How does a small protein grip a helical surface where exposed aromatic and aliphatic side chains lie beside charged ones? Greasy groups gain from being covered, while charges pay for losing their water unless they find a partner. Our target, a reverse transcriptase zinc-binding domain-containing protein from Setaria, poses this problem to an 86-residue minibinder.

The target sequence: MAIHCYNCVLCNGAVEESMFHLFFTCQFSEVCWEYLGIVWNTTAQPTDMVIEAKQNFGSSAFREIMITGCWGIWCHRNAIIFDSAGISLVTWKATFREELSNTIIRAKPSLKAFLNPWLCNLN

The starting binder: MKVEVKDSNGNRAIIEIDENNPNDVTVLSEDAISAHAMAFGDGLYMLMIRFEHDGEIMFALIRVDPETREAKPVLDRDDPYEATAL

Here is the predicted structure of the unmutated complex.
Amino acid sequence: MAIHCYNCVLCNGAVEESMFHLFFTCQFSEVCWEYLGIVWNTTAQPTDMVIEAKQNFGSSAFREIMITGCWGIWCHRNAIIFDSAGISLVTWKATFREELSNTIIRAKPSLKAFLNPWLCNLN
Amino acid sequence: MKVEVKDSNGNRAIIEIDENNPNDVTVLSEDAISAHAMAFGDGLYMLMIRFEHDGEIMFALIRVDPETREAKPVLDRDDPYEATAL
Repeated sequence: MAIHCYNCVLCNGAVEESMFHLFFTCQFSEVCWEYLGIVWNTTAQPTDMVIEAKQNFGSSAFREIMITGCWGIWCHRNAIIFDSAGISLVTWKATFREELSNTIIRAKPSLKAFLNPWLCNLN
Repeated sequence: MKVEVKDSNGNRAIIEIDENNPNDVTVLSEDAISAHAMAFGDGLYMLMIRFEHDGEIMFALIRVDPETREAKPVLDRDDPYEATAL
């Protein structure tokens, strides 16, 4: 499918979409990361931003949580564009929890041991 | 461009990135279930890979520089994955 250039659907169309905006600087995404306890220094270079966030988060499961969070944002963006869904933090939370639960089922024991209690304590 | 990512068990994913369409990647190996690439500023890509092998799912986060053709784990040597641009 040809890529179509969009303004960001998660921030009321005020900014042209880029992957960096979609995942890290959009107000909707900032609320998502706040929910997960991840803080991004978006003034840093992207690789340094990720390394700093991992260090501050302090978990060996950071990679899995981050990727699942990004996947949830991507899925929500697609649902708005292609399925006429509305913007909904509740919907993103449900997607994140479902994907992470599926990951936990398939995770190696050490990852499972961290993620199970982490997800149970996630409000 | 092609990137090979291996875990500590020797399972590998070979991912092809179209440098003109970096958000649409092709998985070329049987051991990878999915991969996504994201173009972050300054021309770097971040490649998110999910492997499934024998019912166990694993995640890799790989930094790719298409100019230098370098690929390596974003989270440094503590990452259990190796990455190589092919």

Every structure and outcome here is a model's prediction, and none has been tested at the bench. Each step mutates the baseline, the best design so far. Mutated residues always belong to the binder, and the residues they touch belong to the target.

Phe59, on a binder strand, lies against Glu64, Ile67 and Thr103 and makes a backbone hydrogen bond to Arg63. Is F59E a tighter or a looser binder? Much looser, by prediction. The binder docks differently, with Glu59 against Trp74 and salt-bridged to target Arg77. A carboxylate probably cannot settle between an isoleucine and another acid.

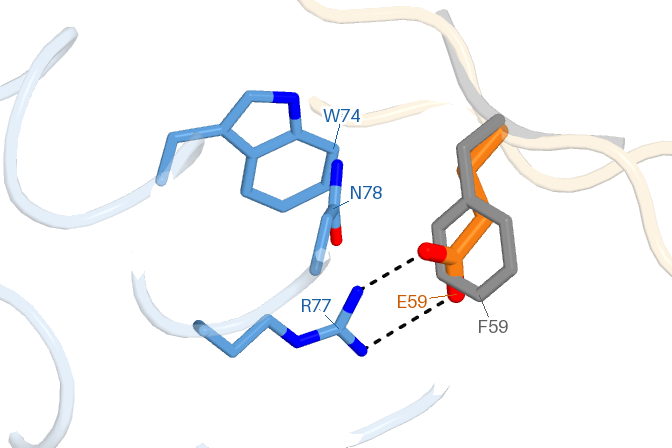
F59E with target Trp74, Arg77 and Asn78, the old binder laid onto the new pose; old side chains are gray, new ones orange and target residues blue. Here and below, any dashes link polar atoms that lie close in one sampled model; the discussion ignores those that don't recur across predictions.

Phe40 rests on Phe24 and Pro46, while Ile49 has no steady contact. Should we expect F40L+I49R to bind better or worse? Better, and it becomes the baseline. Leu40 keeps Phe24, and Arg49 still has no lasting partner. The pose shifts, bringing binder Met38 onto Trp74 and Met46 onto Cys70, while binder Glu52 loses its salt bridge to Arg106. This step cannot tell us which mutation is responsible.

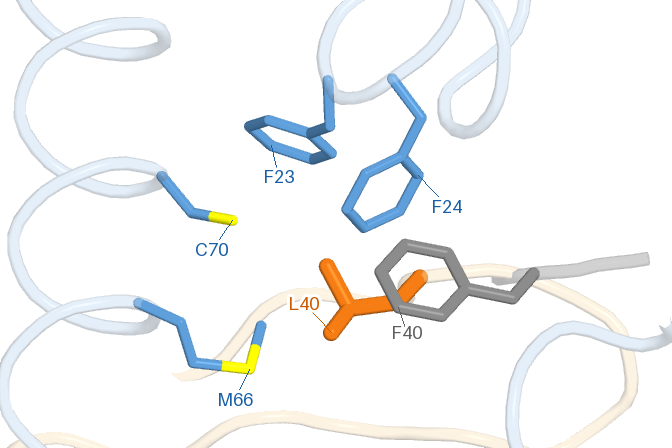
F40L with target Phe23, Phe24, Met66 and Cys70, the old binder laid onto the new pose.

Asp54 only grazes Arg106, and Ile57 only grazes Thr103. What does D54N+I57V do to predicted affinity? It holds steady, so the baseline stands. Asn54 remains marginal and Val57 has no stable contact. Although a distant binder loop loses salt bridges, the mutated side chains seem to have had little to lose.

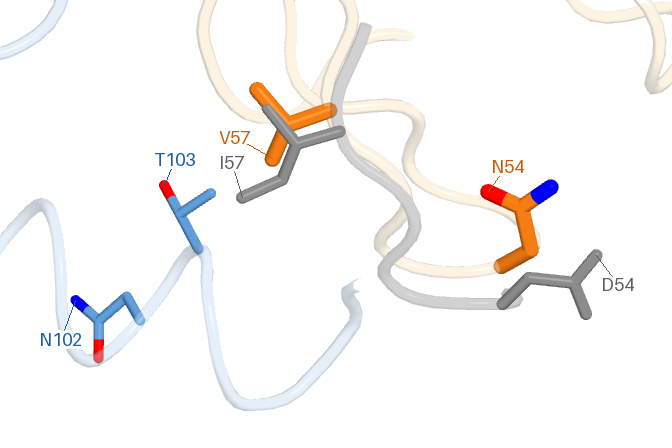
D54N+I57V with target Asn102 and Thr103.

Met48 sits against Ile67 and Trp71. Would M48F make a poorer binder? No, the model finds it about as good, and we keep methionine. The ring touches the same residues, suggesting room for bulk but no reward for it.

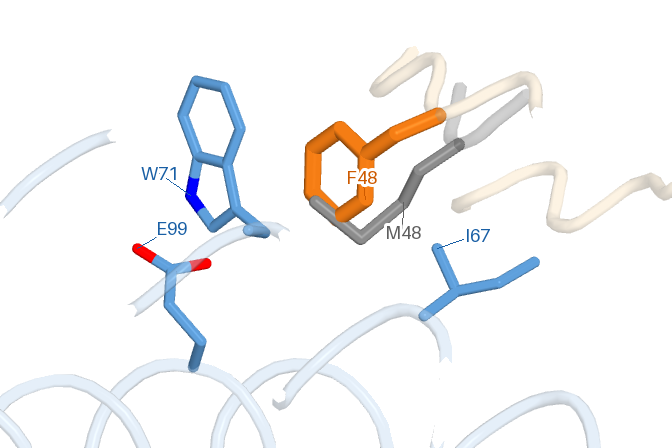
M48F with target Ile67, Trp71 and Glu99.

Leu44 touches Pro46, and Leu61 touches Met66. How does L44F+L61F affect the bound state? It is predicted to be strongly destabilised. Phe44 adds Thr47 and Phe61 adds Val50, but binder Met46 leaves Cys70 and binder Leu75 leaves Lys54 and Phe62. One or both rings may prop the surfaces apart, so new local contacts need not mean a better fit.

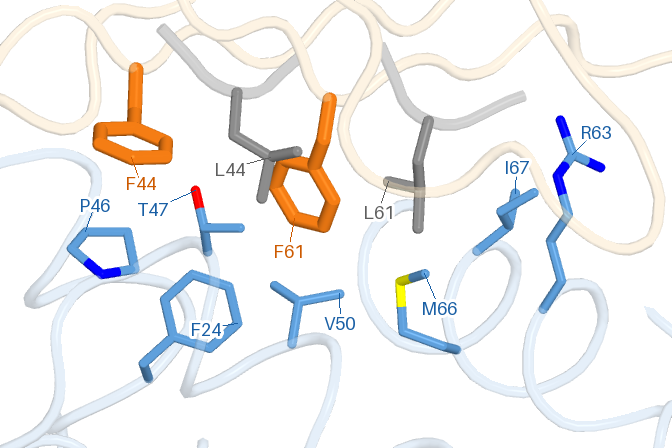
L44F+L61F with target Phe24, Pro46, Thr47, Val50 and Met66.

Return to Met48, against Ile67 and Trp71. Is M48L tighter or looser? Neither: computed affinity matches the baseline, which stays. Leu48 keeps Trp71 but gives up Ile67, and binder Met46 slips off Cys70. This position appears to accept nonpolar side chains of several shapes.

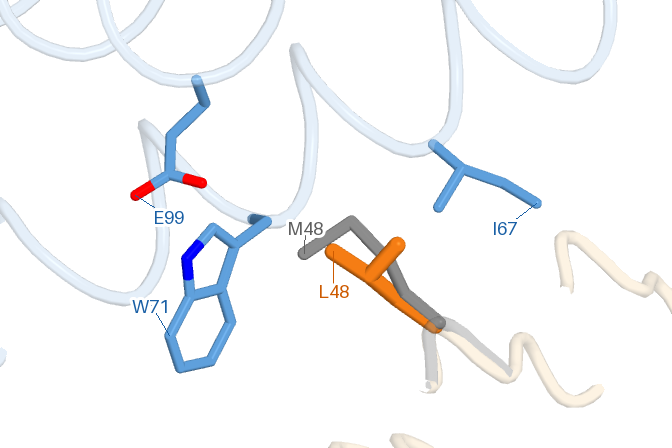
M48L with target Ile67, Trp71 and Glu99.

Leu40 touches Phe24, while Phe59 covers Ile67 and bonds through its backbone to Arg63. Would L40F+F59S be worth ordering? Binding is predicted to drop sharply, and the model cannot place the binder reliably. Serine would leave Ile67 poorly covered, a plausible cause, though the mutations are not separated here.

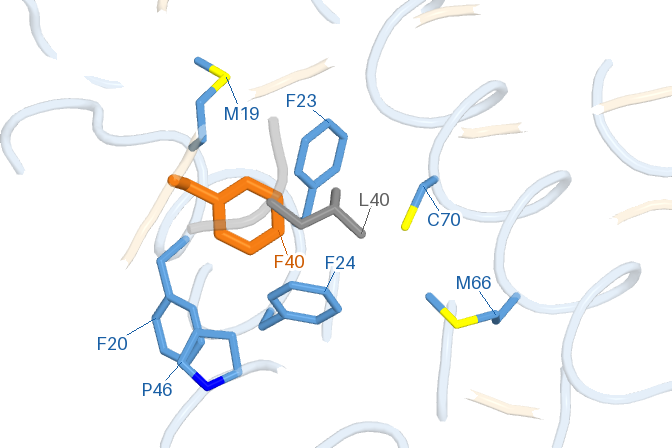
L40F with target Phe23, Phe24 and Pro46, the variant laid onto the earlier pose.

What happens to predicted affinity with L40F alone, replacing that leucine on Phe24? It hardly moves, and leucine stays. Phe40 touches both Phe23 and Phe24, so either side chain suits this aromatic patch. That points to F59S as the trouble in the previous step, and suggests that I49R contributed to the earlier gain, for reasons its contacts do not explain.

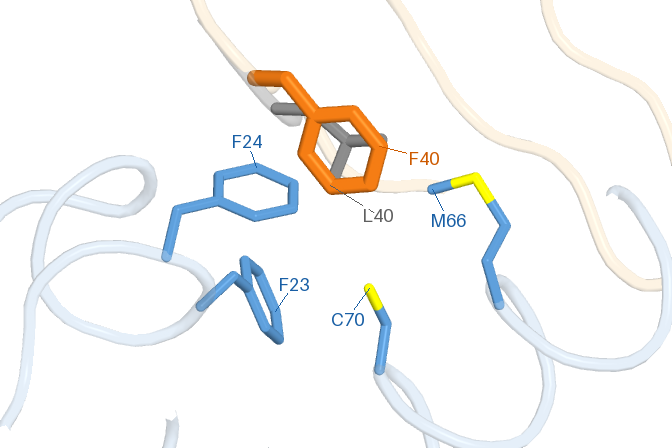
L40F with target Phe23, Phe24, Met66 and Cys70.

Arg50 forms a salt bridge with Glu99. Asp79, in a binder loop, pairs with Arg63 and Lys108, although it lies near Glu64. Would R50F+D79N make a poorer binder? Yes, far poorer in the model. The binder adopts another pose, with Phe50 on the greasy patch around Phe24, Val50 and Met66, and Asn79 just brushing Met19. The lost charge pairs probably helped to set the orientation.

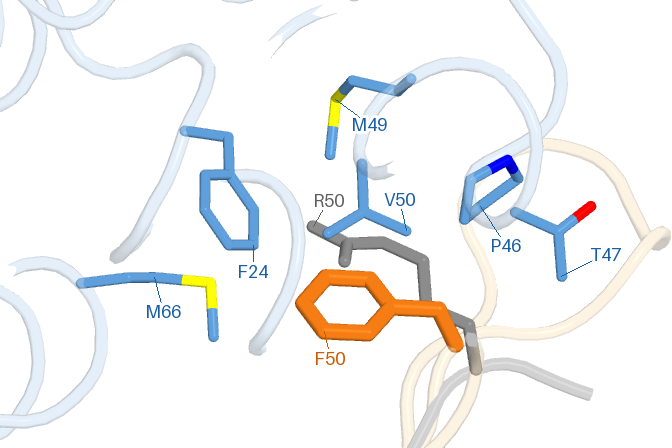
R50F with target Phe24, Pro46, Val50 and Met66, the old binder laid onto the new pose.

Leu61 lies on Met66, and the binder's own Arg63 scarcely reaches Thr47. What does L61Q+R63Q do to the bound state? The prediction is severe destabilisation, with no trustworthy pose. A polar amide facing methionine is the likelier culprit, but we cannot clear the other mutation.

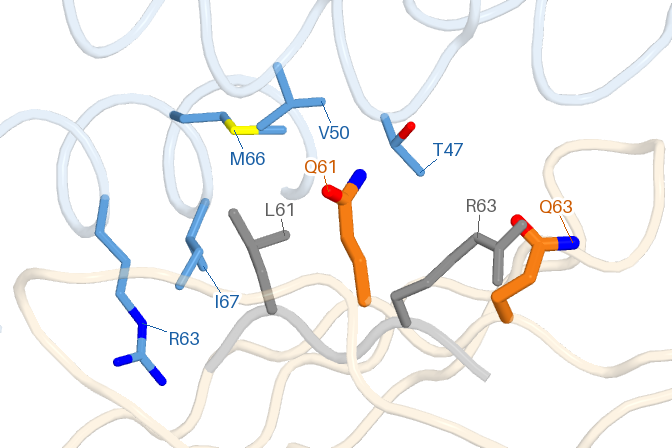
L61Q+R63Q with target Thr47, Val50, Arg63, Met66 and Ile67.

His36, on a binder strand, touches Trp71. Does H36M bind more tightly or more loosely? More tightly, the model says, and it becomes the baseline. Met36 reaches Cys70 and Trp74 as well as Trp71. A flexible, sulfur-bearing chain probably fits among the indole rings better than a rigid, polar imidazole.

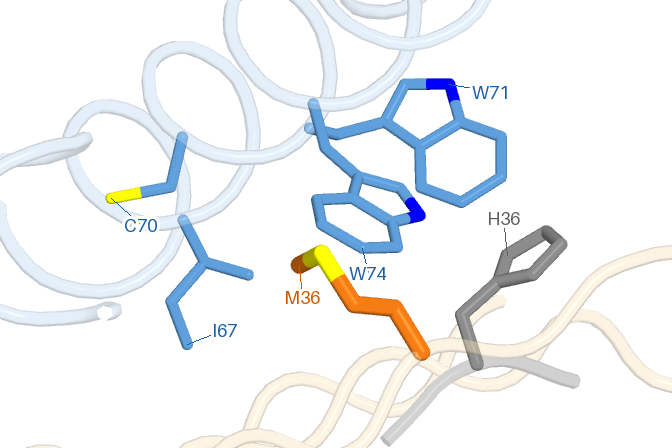
H36M with target Ile67, Cys70, Trp71 and Trp74.

Leu40 now touches Phe23 and Phe24, and Phe59 lies against Glu64, Ile67 and Thr103. Is L40T+F59M expected to bind better or worse? About the same, so neither mutation is kept. The pose shifts, moving Thr40 to Pro46 as binder Met38 takes over Phe24. Met59 preserves phenylalanine's contacts, including the backbone bond to Arg63, which suggests that nonpolar bulk matters here more than aromaticity.

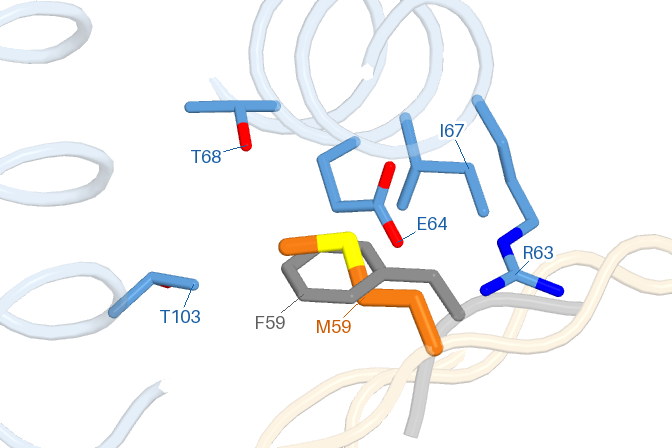
F59M with target Arg63, Glu64, Ile67, Thr68 and Thr103.

Asp54 now makes a backbone hydrogen bond to Arg106, and Leu61 remains on Met66. How does predicted affinity respond to D54E+L61F? It falls steeply, and no dependable pose emerges. Glutamate preserves the charge, so suspicion rests on crowding by Phe61, without proof.

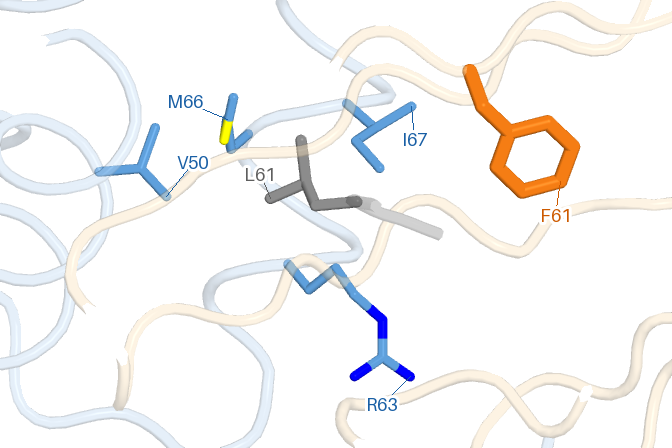
L61F with target Val50, Arg63, Met66 and Ile67, the variant laid onto the earlier pose.

Leu47 makes only glancing contact with Ile67. Suppose we change it along with Leu61, Met66's partner: would L47R+L61F be a poorer binder? Yes, much poorer by prediction, again without a credible pose. Arg47 might disturb the binder's own fold. Still, L61F has now accompanied large losses with different partners, which strengthens the case against it.

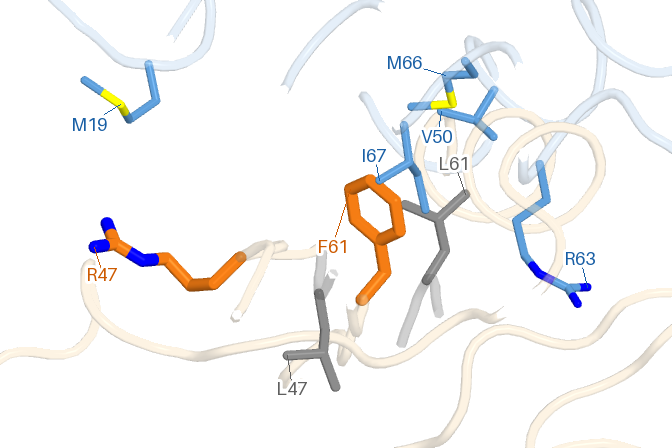
L47R+L61F with target Met19, Val50, Met66 and Ile67, the variant laid onto the earlier pose.

Glu56 is barely in reach of Arg106, and binder Arg77 has no steady partner. How does E56R+R77A affect the bound state? It is greatly destabilised in the model. Arg56 presses against Arg106, like charge beside like, while Ala77 makes no lasting contact. The pose shifts and binder Met36 loses Cys70 and Trp71. Repulsion is a reasonable explanation, though R77A may contribute.

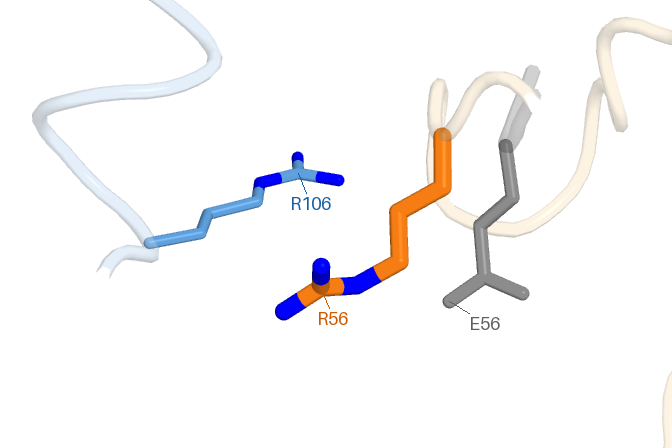
E56R with target Arg106, the old binder laid onto the new pose.

Met36 nestles among Cys70, Trp71 and Trp74, while Asp78 pairs with Lys54 and touches Ser60. Is M36I+D78T tighter or looser? Looser, by prediction. Ile36 keeps only Trp74, and Thr78 has no steady contact. The shorter reach of branched isoleucine, the lost salt bridge, or both could account for it.

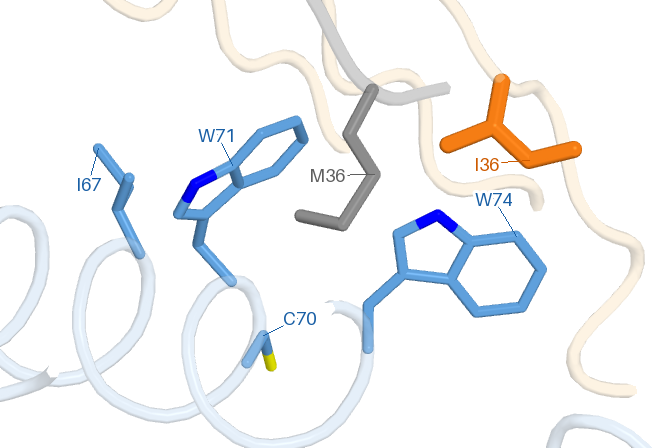
M36I with target Ile67, Cys70, Trp71 and Trp74.

Glu56 skims Arg106, and Ile57 rests on Thr103. If we ordered E56Y+I57T, should we expect better or worse binding? Better, and this becomes the baseline. Tyr56 lies against Arg106, while Thr57 only brushes Thr103. An aromatic face can meet arginine through a cation–π interaction, without the repulsion a second arginine brings. That may explain the gain, although tyrosine is not tried alone.

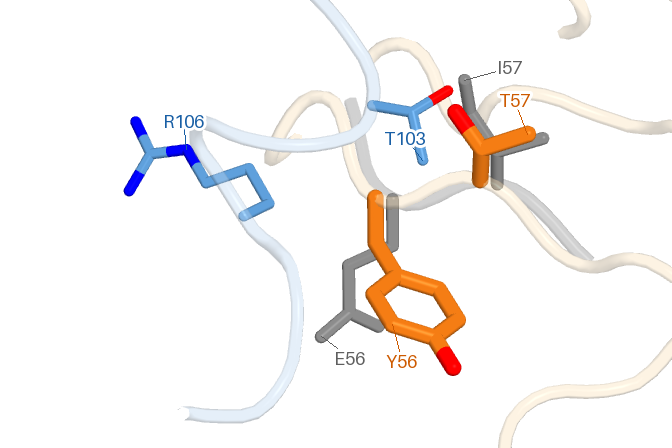
E56Y+I57T with target Thr103 and Arg106.

Met46 spans Phe23, Ile67 and Cys70, and Asp79 pairs with Arg63 and Lys108. What does M46V+D79S do to predicted affinity? It falls a long way. Neither Val46 nor Ser79 holds a steady contact, and binder Met38 loses Trp74. Valine is probably too short and serine lacks the charge, but their shares of the loss are unknown.

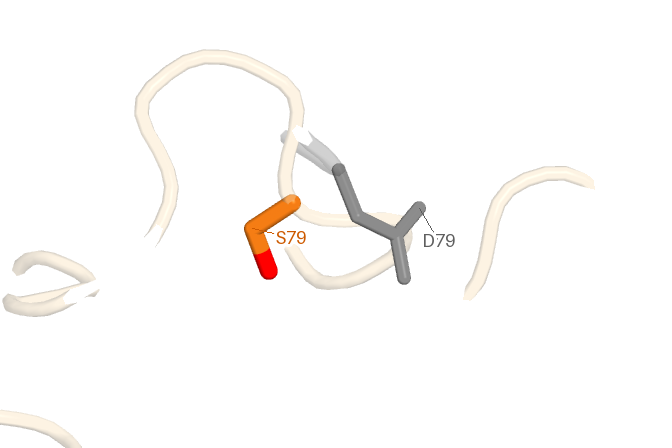
D79S, with the old binder laid onto the new pose and no target residue close enough to be drawn.

The best design overall carries H36M+F40L+I49R+E56Y+I57T. It is predicted to bind far better than the start, with a confidently modelled interface.

Its sequence: MKVEVKDSNGNRAIIEIDENNPNDVTVLSEDAISAMAMALGDGLYMLMRRFEHDGYTMFALIRVDPETREAKPVLDRDDPYEATAL

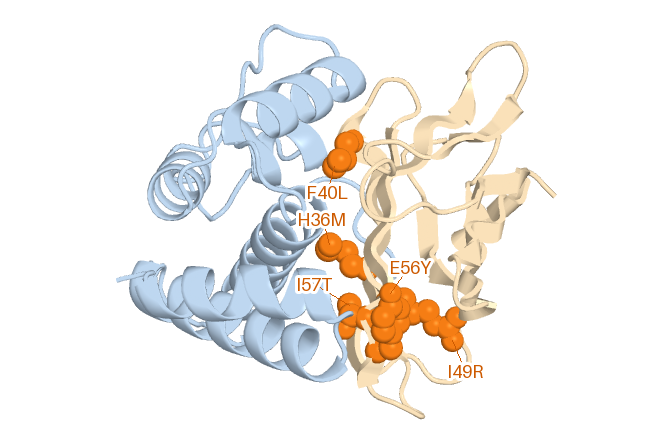
The final complex, with the target pale blue, the binder pale orange and side chains that differ from the start as orange spheres.

So what does this target want? The predictions favor a sheet of nonpolar side chains over its helices. Binder Met36, Met38 and Met46 reach across the patch formed by target Phe23, Ile67, Cys70, Trp71 and Trp74, with the clearest evidence for methionine at 36. Binder position 59 needs nonpolar bulk over Ile67, from phenylalanine or apparently methionine, while positions 40 and 48 are more forgiving. Leucine is the safe choice at 61, although its replacements are only ever tried alongside other mutations.

Around that core, the predictions favor keeping binder Arg50 opposite Glu99, Asp78 opposite Lys54, and Asp79 opposite Arg63 and Lys108, with Tyr56 against Arg106. These preferences also rest on paired mutations. The changes to avoid are an acid or a small polar residue at binder position 59, a ring or an amide at 61, a positive charge facing target Arg106, and short branched replacements for the methionines at 36 and 46.